Editing a nanobody against the damage-inducible protein DinB

The target was DinB from Planctomycetota: MDSITLIRETHCWMRWLTGRTLDAASALPDADFRREFPIGSGSVHGTLTHLLGAERIWMNAIHGNATAVMASTEEFPSIDSIRNGWPVIRGAWDTYLSQLTDDECSRVIMRVRDGKEVRQLVRDIVVQLPTHALYHNAQMSFMFRQMGHSLPDSSWILWRREQLAQTK

The starting binder was a 118-residue nanobody: QVKLEESGGGLVQAGGSLRLSCAASGRTSSIILTGWFRQTPGKERELVAAISSRRGATHYADSVKGRFTISRDNAKSTVYLQMNSLKPEDTAVYYCAALLKKNMRAYWGPGTQVTVSS

The site was mostly helical. In the starting model, binder Phe37, Leu99, Ala106 and Trp108 gathered around target Val88, while Met104, in the binding loop CDR3, lay against the helix bearing target Asn60. The binder's CDR1 and CDR2 loops reached target His63, Thr95 and Gln99, and its framework Glu44 formed a salt bridge with target Arg83. Numbering runs sequentially along each chain and follows no antibody scheme. All structures and effects were computed, and none was measured by experiment.

The first design, p.His59Tyr with p.Ala106Phe, was predicted to be a far poorer binder than the start. Binder His59 in CDR2 had rested on target Asp94 and Thr95, and Ala106 in CDR3 on target Val88. The variant could not be placed reliably, so its contacts were unknown. A phenyl ring may have overcrowded the Val88 cluster, though the tyrosine could also have been responsible.

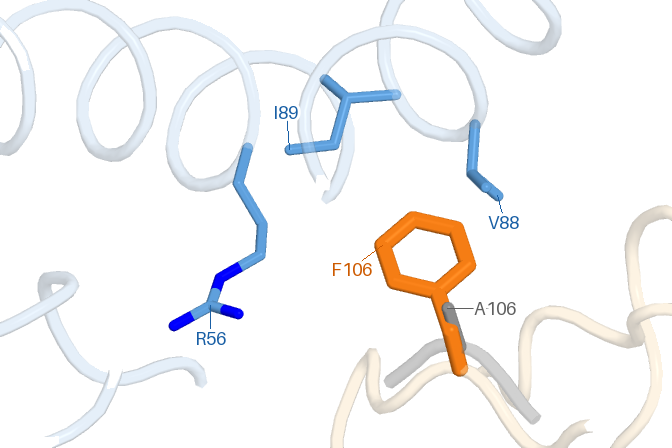
The p.Ala106Phe edit beside target Arg56, Val88 and Ile89, with the old side chain gray, the new one orange and target residues blue. Only one of the repeated predictions is pictured each time, with dashes for its possible hydrogen bonds; only those that persist from model to model count as bonds in the text.

The p.Asn103Leu and p.Met104Trp variant was modelled as a much weaker binder than the running best, still the starting design. Binder Asn103 had only grazed the target, but Met104 had lain across target Arg56, Met59, Asn60 and His63, its backbone hydrogen-bonded to Asn60. No dependable pose emerged. A rigid indole may fit poorly where flexible methionine can follow the surface.

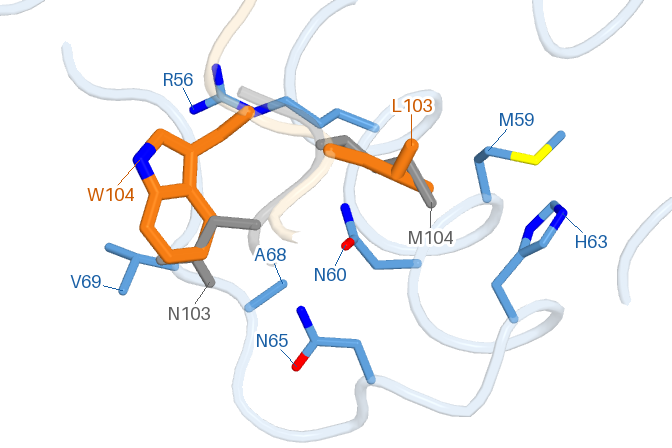
The p.Met104Trp and p.Asn103Leu edits near target Arg56, Met59, Asn60 and His63.

For p.Leu99His with p.Asn103His, the expected effect on affinity was strongly detrimental. Binder Leu99 in CDR3 had made a nonpolar contact with target Val88, and the variant's position was uncertain. Burying a polar imidazole there would plausibly cost hydrogen bonds to water with little in return.

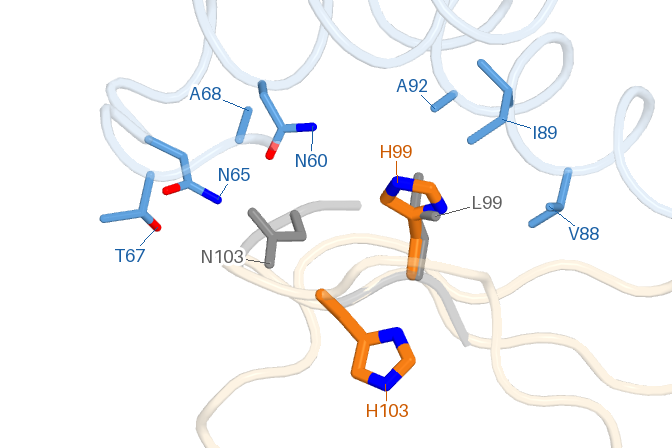
The p.Asn103His and p.Leu99His edits, overlaid on the earlier design's pose, near target Asn60, Asn65 and Val88.

After p.Ile32Val and p.Ala57Ser, predicted binding deteriorated. Binder Ile32 in CDR1 had touched target His63, whereas the shorter valine made no lasting contact. In CDR2, Ser57 met target Gln99 just as alanine had, so lost reach at position 32 seemed the likelier cause.

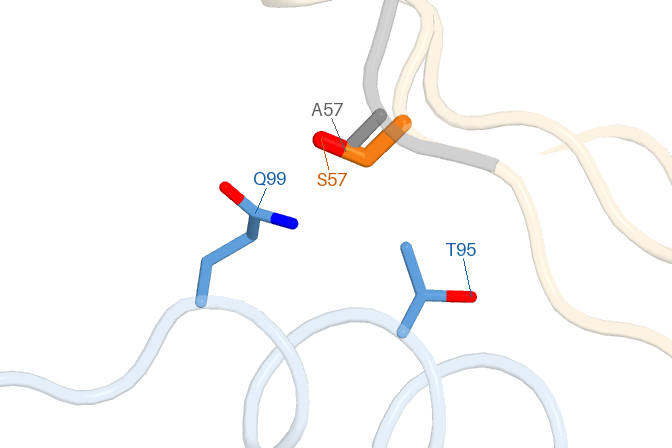
The p.Ala57Ser edit beside target Thr95 and Gln99.

With p.Leu99Ile and p.Ala106Ser present, the binder's hold was predicted to loosen. Both original residues had leaned on target Val88, and their replacements could not be located with confidence. Isoleucine branches closer to the backbone than leucine, and serine adds a hydroxyl. This design alone could not separate the change in shape from the change in polarity.

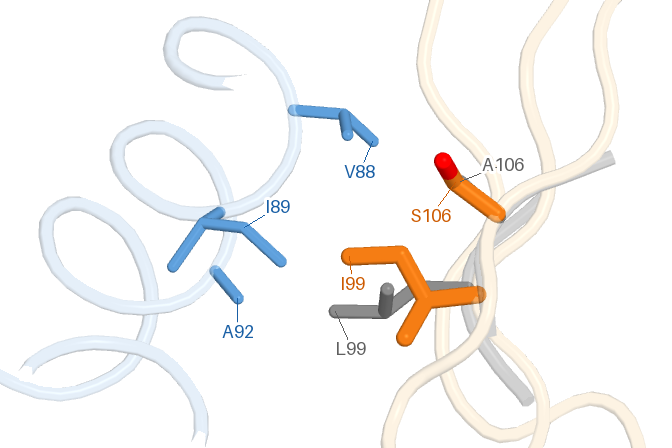
The p.Leu99Ile and p.Ala106Ser edits beside target Val88, Ile89 and Ala92.

Against the running best, p.Leu99Ile with p.Asn103Thr was predicted to give a far poorer binder. The model offered no trustworthy arrangement. Since binder Leu99 had sat against target Val88 while Asn103 was peripheral, this further setback with isoleucine suggested that position 99 needed a particular shape as well as hydrophobicity.

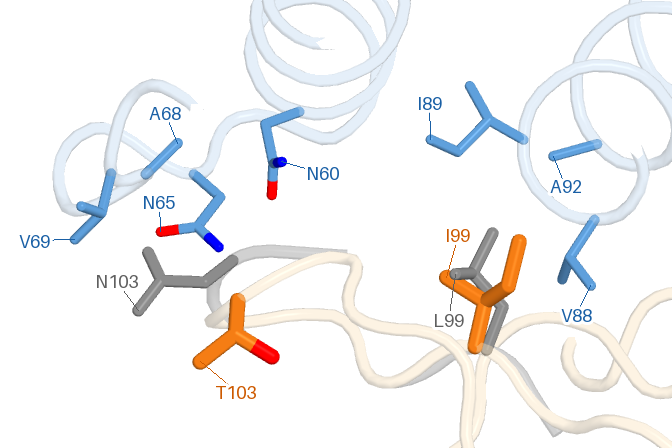
The p.Asn103Thr and p.Leu99Ile edits near target Asn60, Ala68, Val88 and Ile89.

The design carrying p.Ile32Arg and p.Lys102Ser was computed to bind more weakly than the running best. Binder Ile32 had contacted target His63, and Lys102 in CDR3 had brushed target Asn65. The new contacts were unresolved, but a long, charged arginine may have been a poor substitute for compact hydrocarbon against the histidine ring.

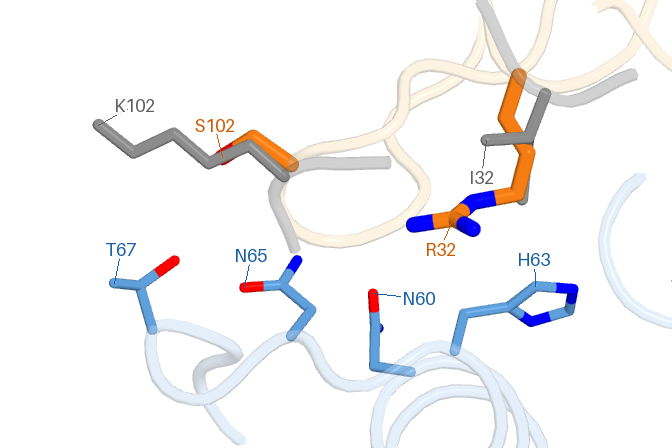
The p.Ile32Arg and p.Lys102Ser edits near target Asn60, His63, Asn65 and Thr67.

From p.Lys102Gly with p.Asn103Thr, essentially no effect on affinity was expected. The backbone of binder Gly102 hydrogen-bonded to target Asn60, but that of binder Lys101 lost its bond to target Asn65, and Thr103 stayed marginal. Binder Leu33 also replaced Leu47 against target Gly91. Gains and losses apparently cancelled, and the starting design remained the running best.

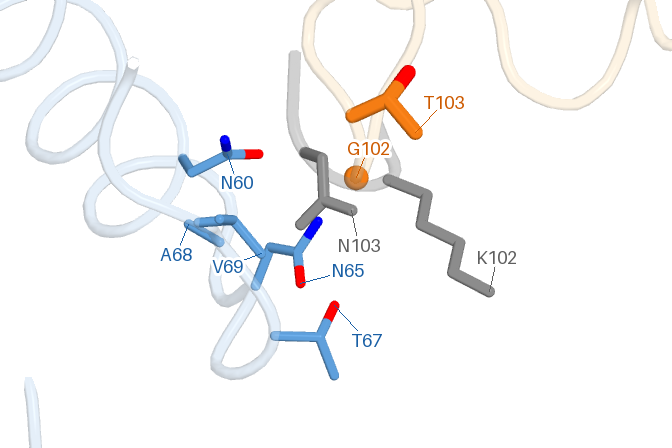
The p.Asn103Thr and p.Lys102Gly edits near target Asn60, Asn65, Thr67 and Ala68.

Following p.Ala57Phe and p.Leu99Val, modelled binding deteriorated sharply. The original binder residues had met target Gln99 and Val88 respectively, and the variant found no convincing placement. Phenylalanine may have been too bulky, or valine, shorter than leucine and branched like isoleucine, may have left a gap.

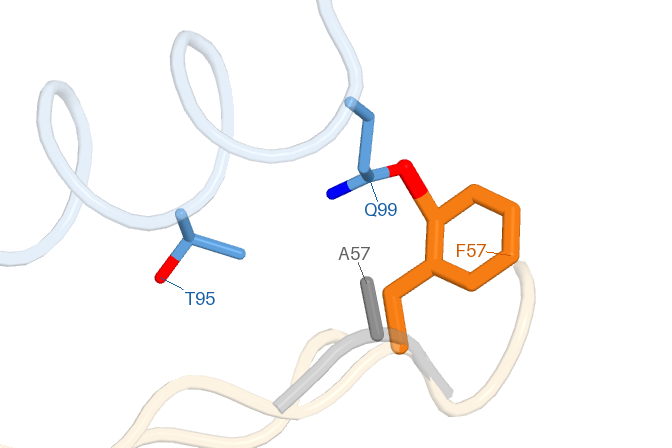
The p.Ala57Phe edit beside target Thr95 and Gln99.

With p.Ser29Phe and p.Ala106Ser in place, the binder's hold was predicted to tighten greatly, and this design became the running best. Binder Ser106 kept alanine's contact with target Val88, while position 29 in CDR1 made no persistent contact before or after. Binder Trp108 gained target Pro87, and binder Leu47 lost target Gly91. These small shifts did not explain so large a gain, and neither edit could be credited alone. Serine's acceptability here did cast more suspicion on its earlier partner, p.Leu99Ile.

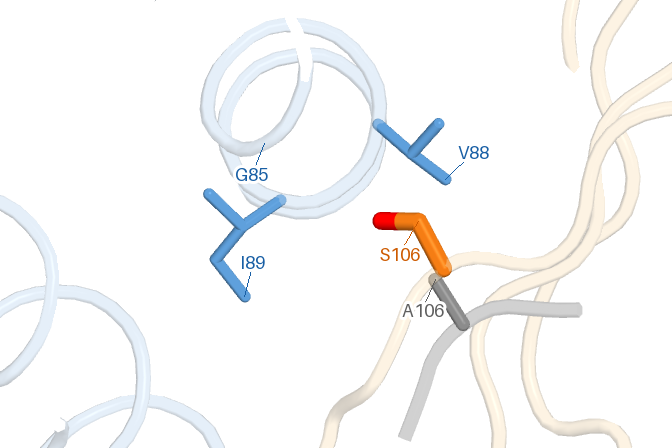
The p.Ala106Ser edit beside target Gly85, Val88 and Ile89.

Against this new running best, p.Ala50His with p.Lys102Asn was predicted to leave a much poorer binder. Binder Ala50 in CDR2 had skimmed target Thr95, as Lys102 had target Asn65 and Thr67. The variant's pose was unreliable. A lightly touching alanine may still have had too little room around it for a ring.

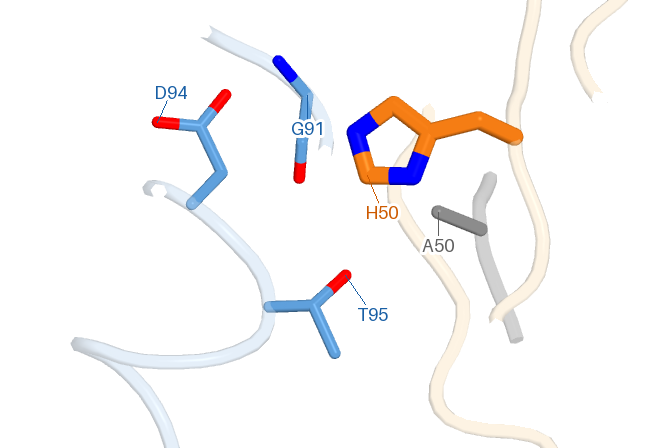
The p.Ala50His edit beside target Gly91, Asp94 and Thr95.

The p.Arg55Leu and p.Leu99Phe variant was modelled as a far weaker binder than the running best. Binder Arg55 in CDR2 had lacked a regular partner, whereas Leu99 had nestled against target Val88 and Ile89. Although the new contacts could not be established, a broad aromatic ring in leucine's space was the more plausible problem.

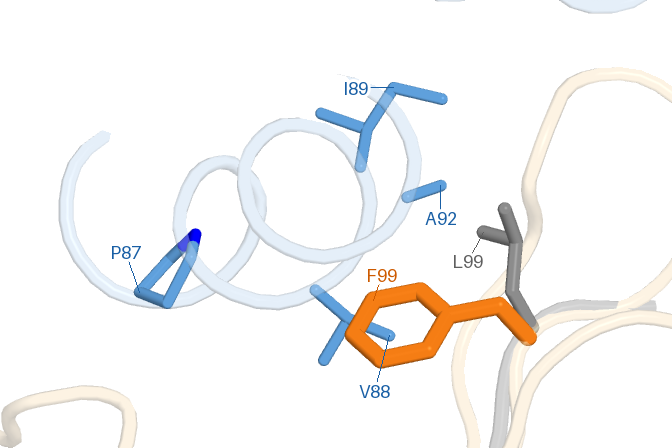
The p.Leu99Phe edit, overlaid on the earlier design's pose, beside target Pro87, Val88, Ile89 and Ala92.

For p.Lys102Glu with p.Asn103Thr, the computed effect on affinity was beneficial, and both edits were carried forward. Where lysine had hardly reached the target loop, binder Glu102 lay against target Thr67 and used its backbone to hydrogen-bond with Thr67 and the backbone of Ala68. Binder Lys101 switched its backbone bond from target Asn65 to Asn60, and binder Met104 gained target Ala68. Thr103 remained peripheral and had brought no net gain alongside Gly102, so glutamate probably helped seat the loop, though that comparison involved different parent designs.

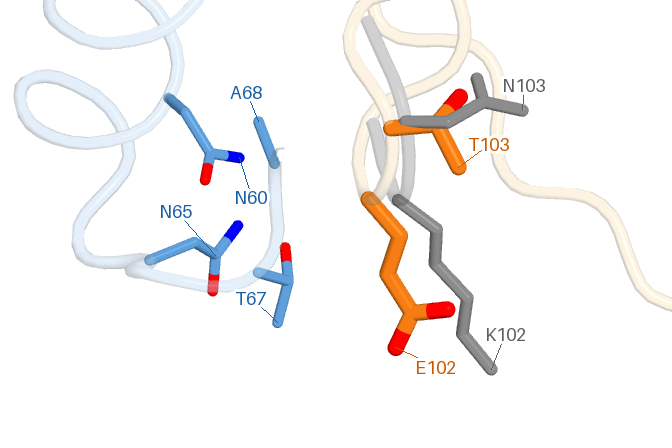
The p.Lys102Glu and p.Asn103Thr edits near target Asn60, Asn65, Thr67 and Ala68.

After p.Leu33Phe and p.Ala57Ile, predicted binding remained comparable, and neither edit was kept. Binder Phe33 in CDR1 retained target Gly91 and Ala92 but traded Thr95 for Val88, while binder Ile57 still met target Gln99. Binder Arg54 also ceased to sit near the like-charged target Arg107. The added bulk seemed to rearrange contacts without a net benefit.

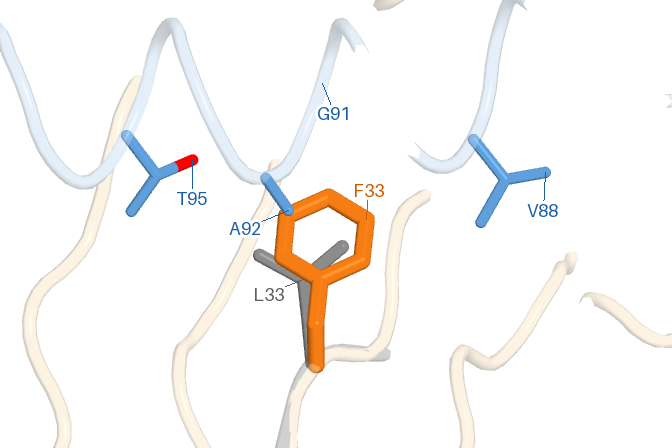
The p.Leu33Phe edit beside target Val88, Gly91, Ala92 and Thr95.

Given p.Ile32Leu and p.Ser52Thr, the binder's hold was expected to tighten, making this design the running best. Binder Leu32 kept the contact with target His63, and Thr52 in CDR2, like serine, only brushed target Thr95. Binder Leu33 lost target Gly91, and binder Arg54 no longer approached target Arg107. Reduced repulsion may have helped, but the preceding design had shared that change without improving, so the contacts left the gain largely unexplained.

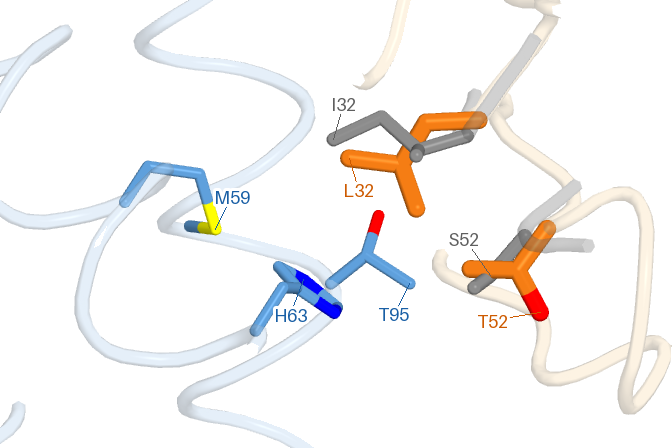
The p.Ile32Leu and p.Ser52Thr edits near target Met59, His63 and Thr95.

The best design overall combined p.Ser29Phe, p.Ile32Leu, p.Ser52Thr, p.Lys102Glu, p.Asn103Thr and p.Ala106Ser. It had a confidently modelled interface and was predicted to bind far better than the start.

Its sequence was: QVKLEESGGGLVQAGGSLRLSCAASGRTFSILLTGWFRQTPGKERELVAAITSRRGATHYADSVKGRFTISRDNAKSTVYLQMNSLKPEDTAVYYCAALLKETMRSYWGPGTQVTVSS

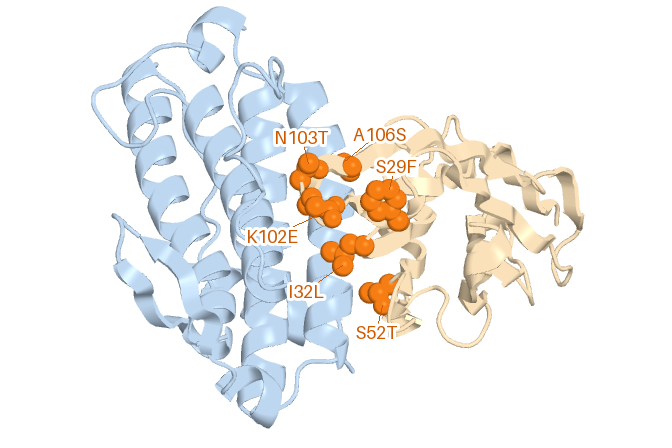
The whole final complex, with the target pale blue, the binder pale orange and side chains that differ from the start as orange spheres.

The predictions favored a binder that surrounded target Val88 with aromatic Phe37 and Trp108, small residues at 97 and 106, and leucine at 99. Along the target's Asn60 helix and the following loop, they favored binder Leu32 against target His63, flexible binder Met104, and backbone hydrogen bonds from binder Lys101 and Glu102. Binder Leu33, Ala57 and His59 covered the stretch from target Ala92 to Gln99, while binder Glu44 and Arg105 supplied opposite charges for target Arg83 and Glu75.

The predictions disfavored every design that replaced binder Leu99, along with those carrying rings at binder positions 50, 57, 104 or 106, tyrosine at 59, or valine or arginine at 32. Because edits always came in pairs, these cautions were inferences. On the whole, the models rewarded preserving the nonpolar core and refining the loops around it.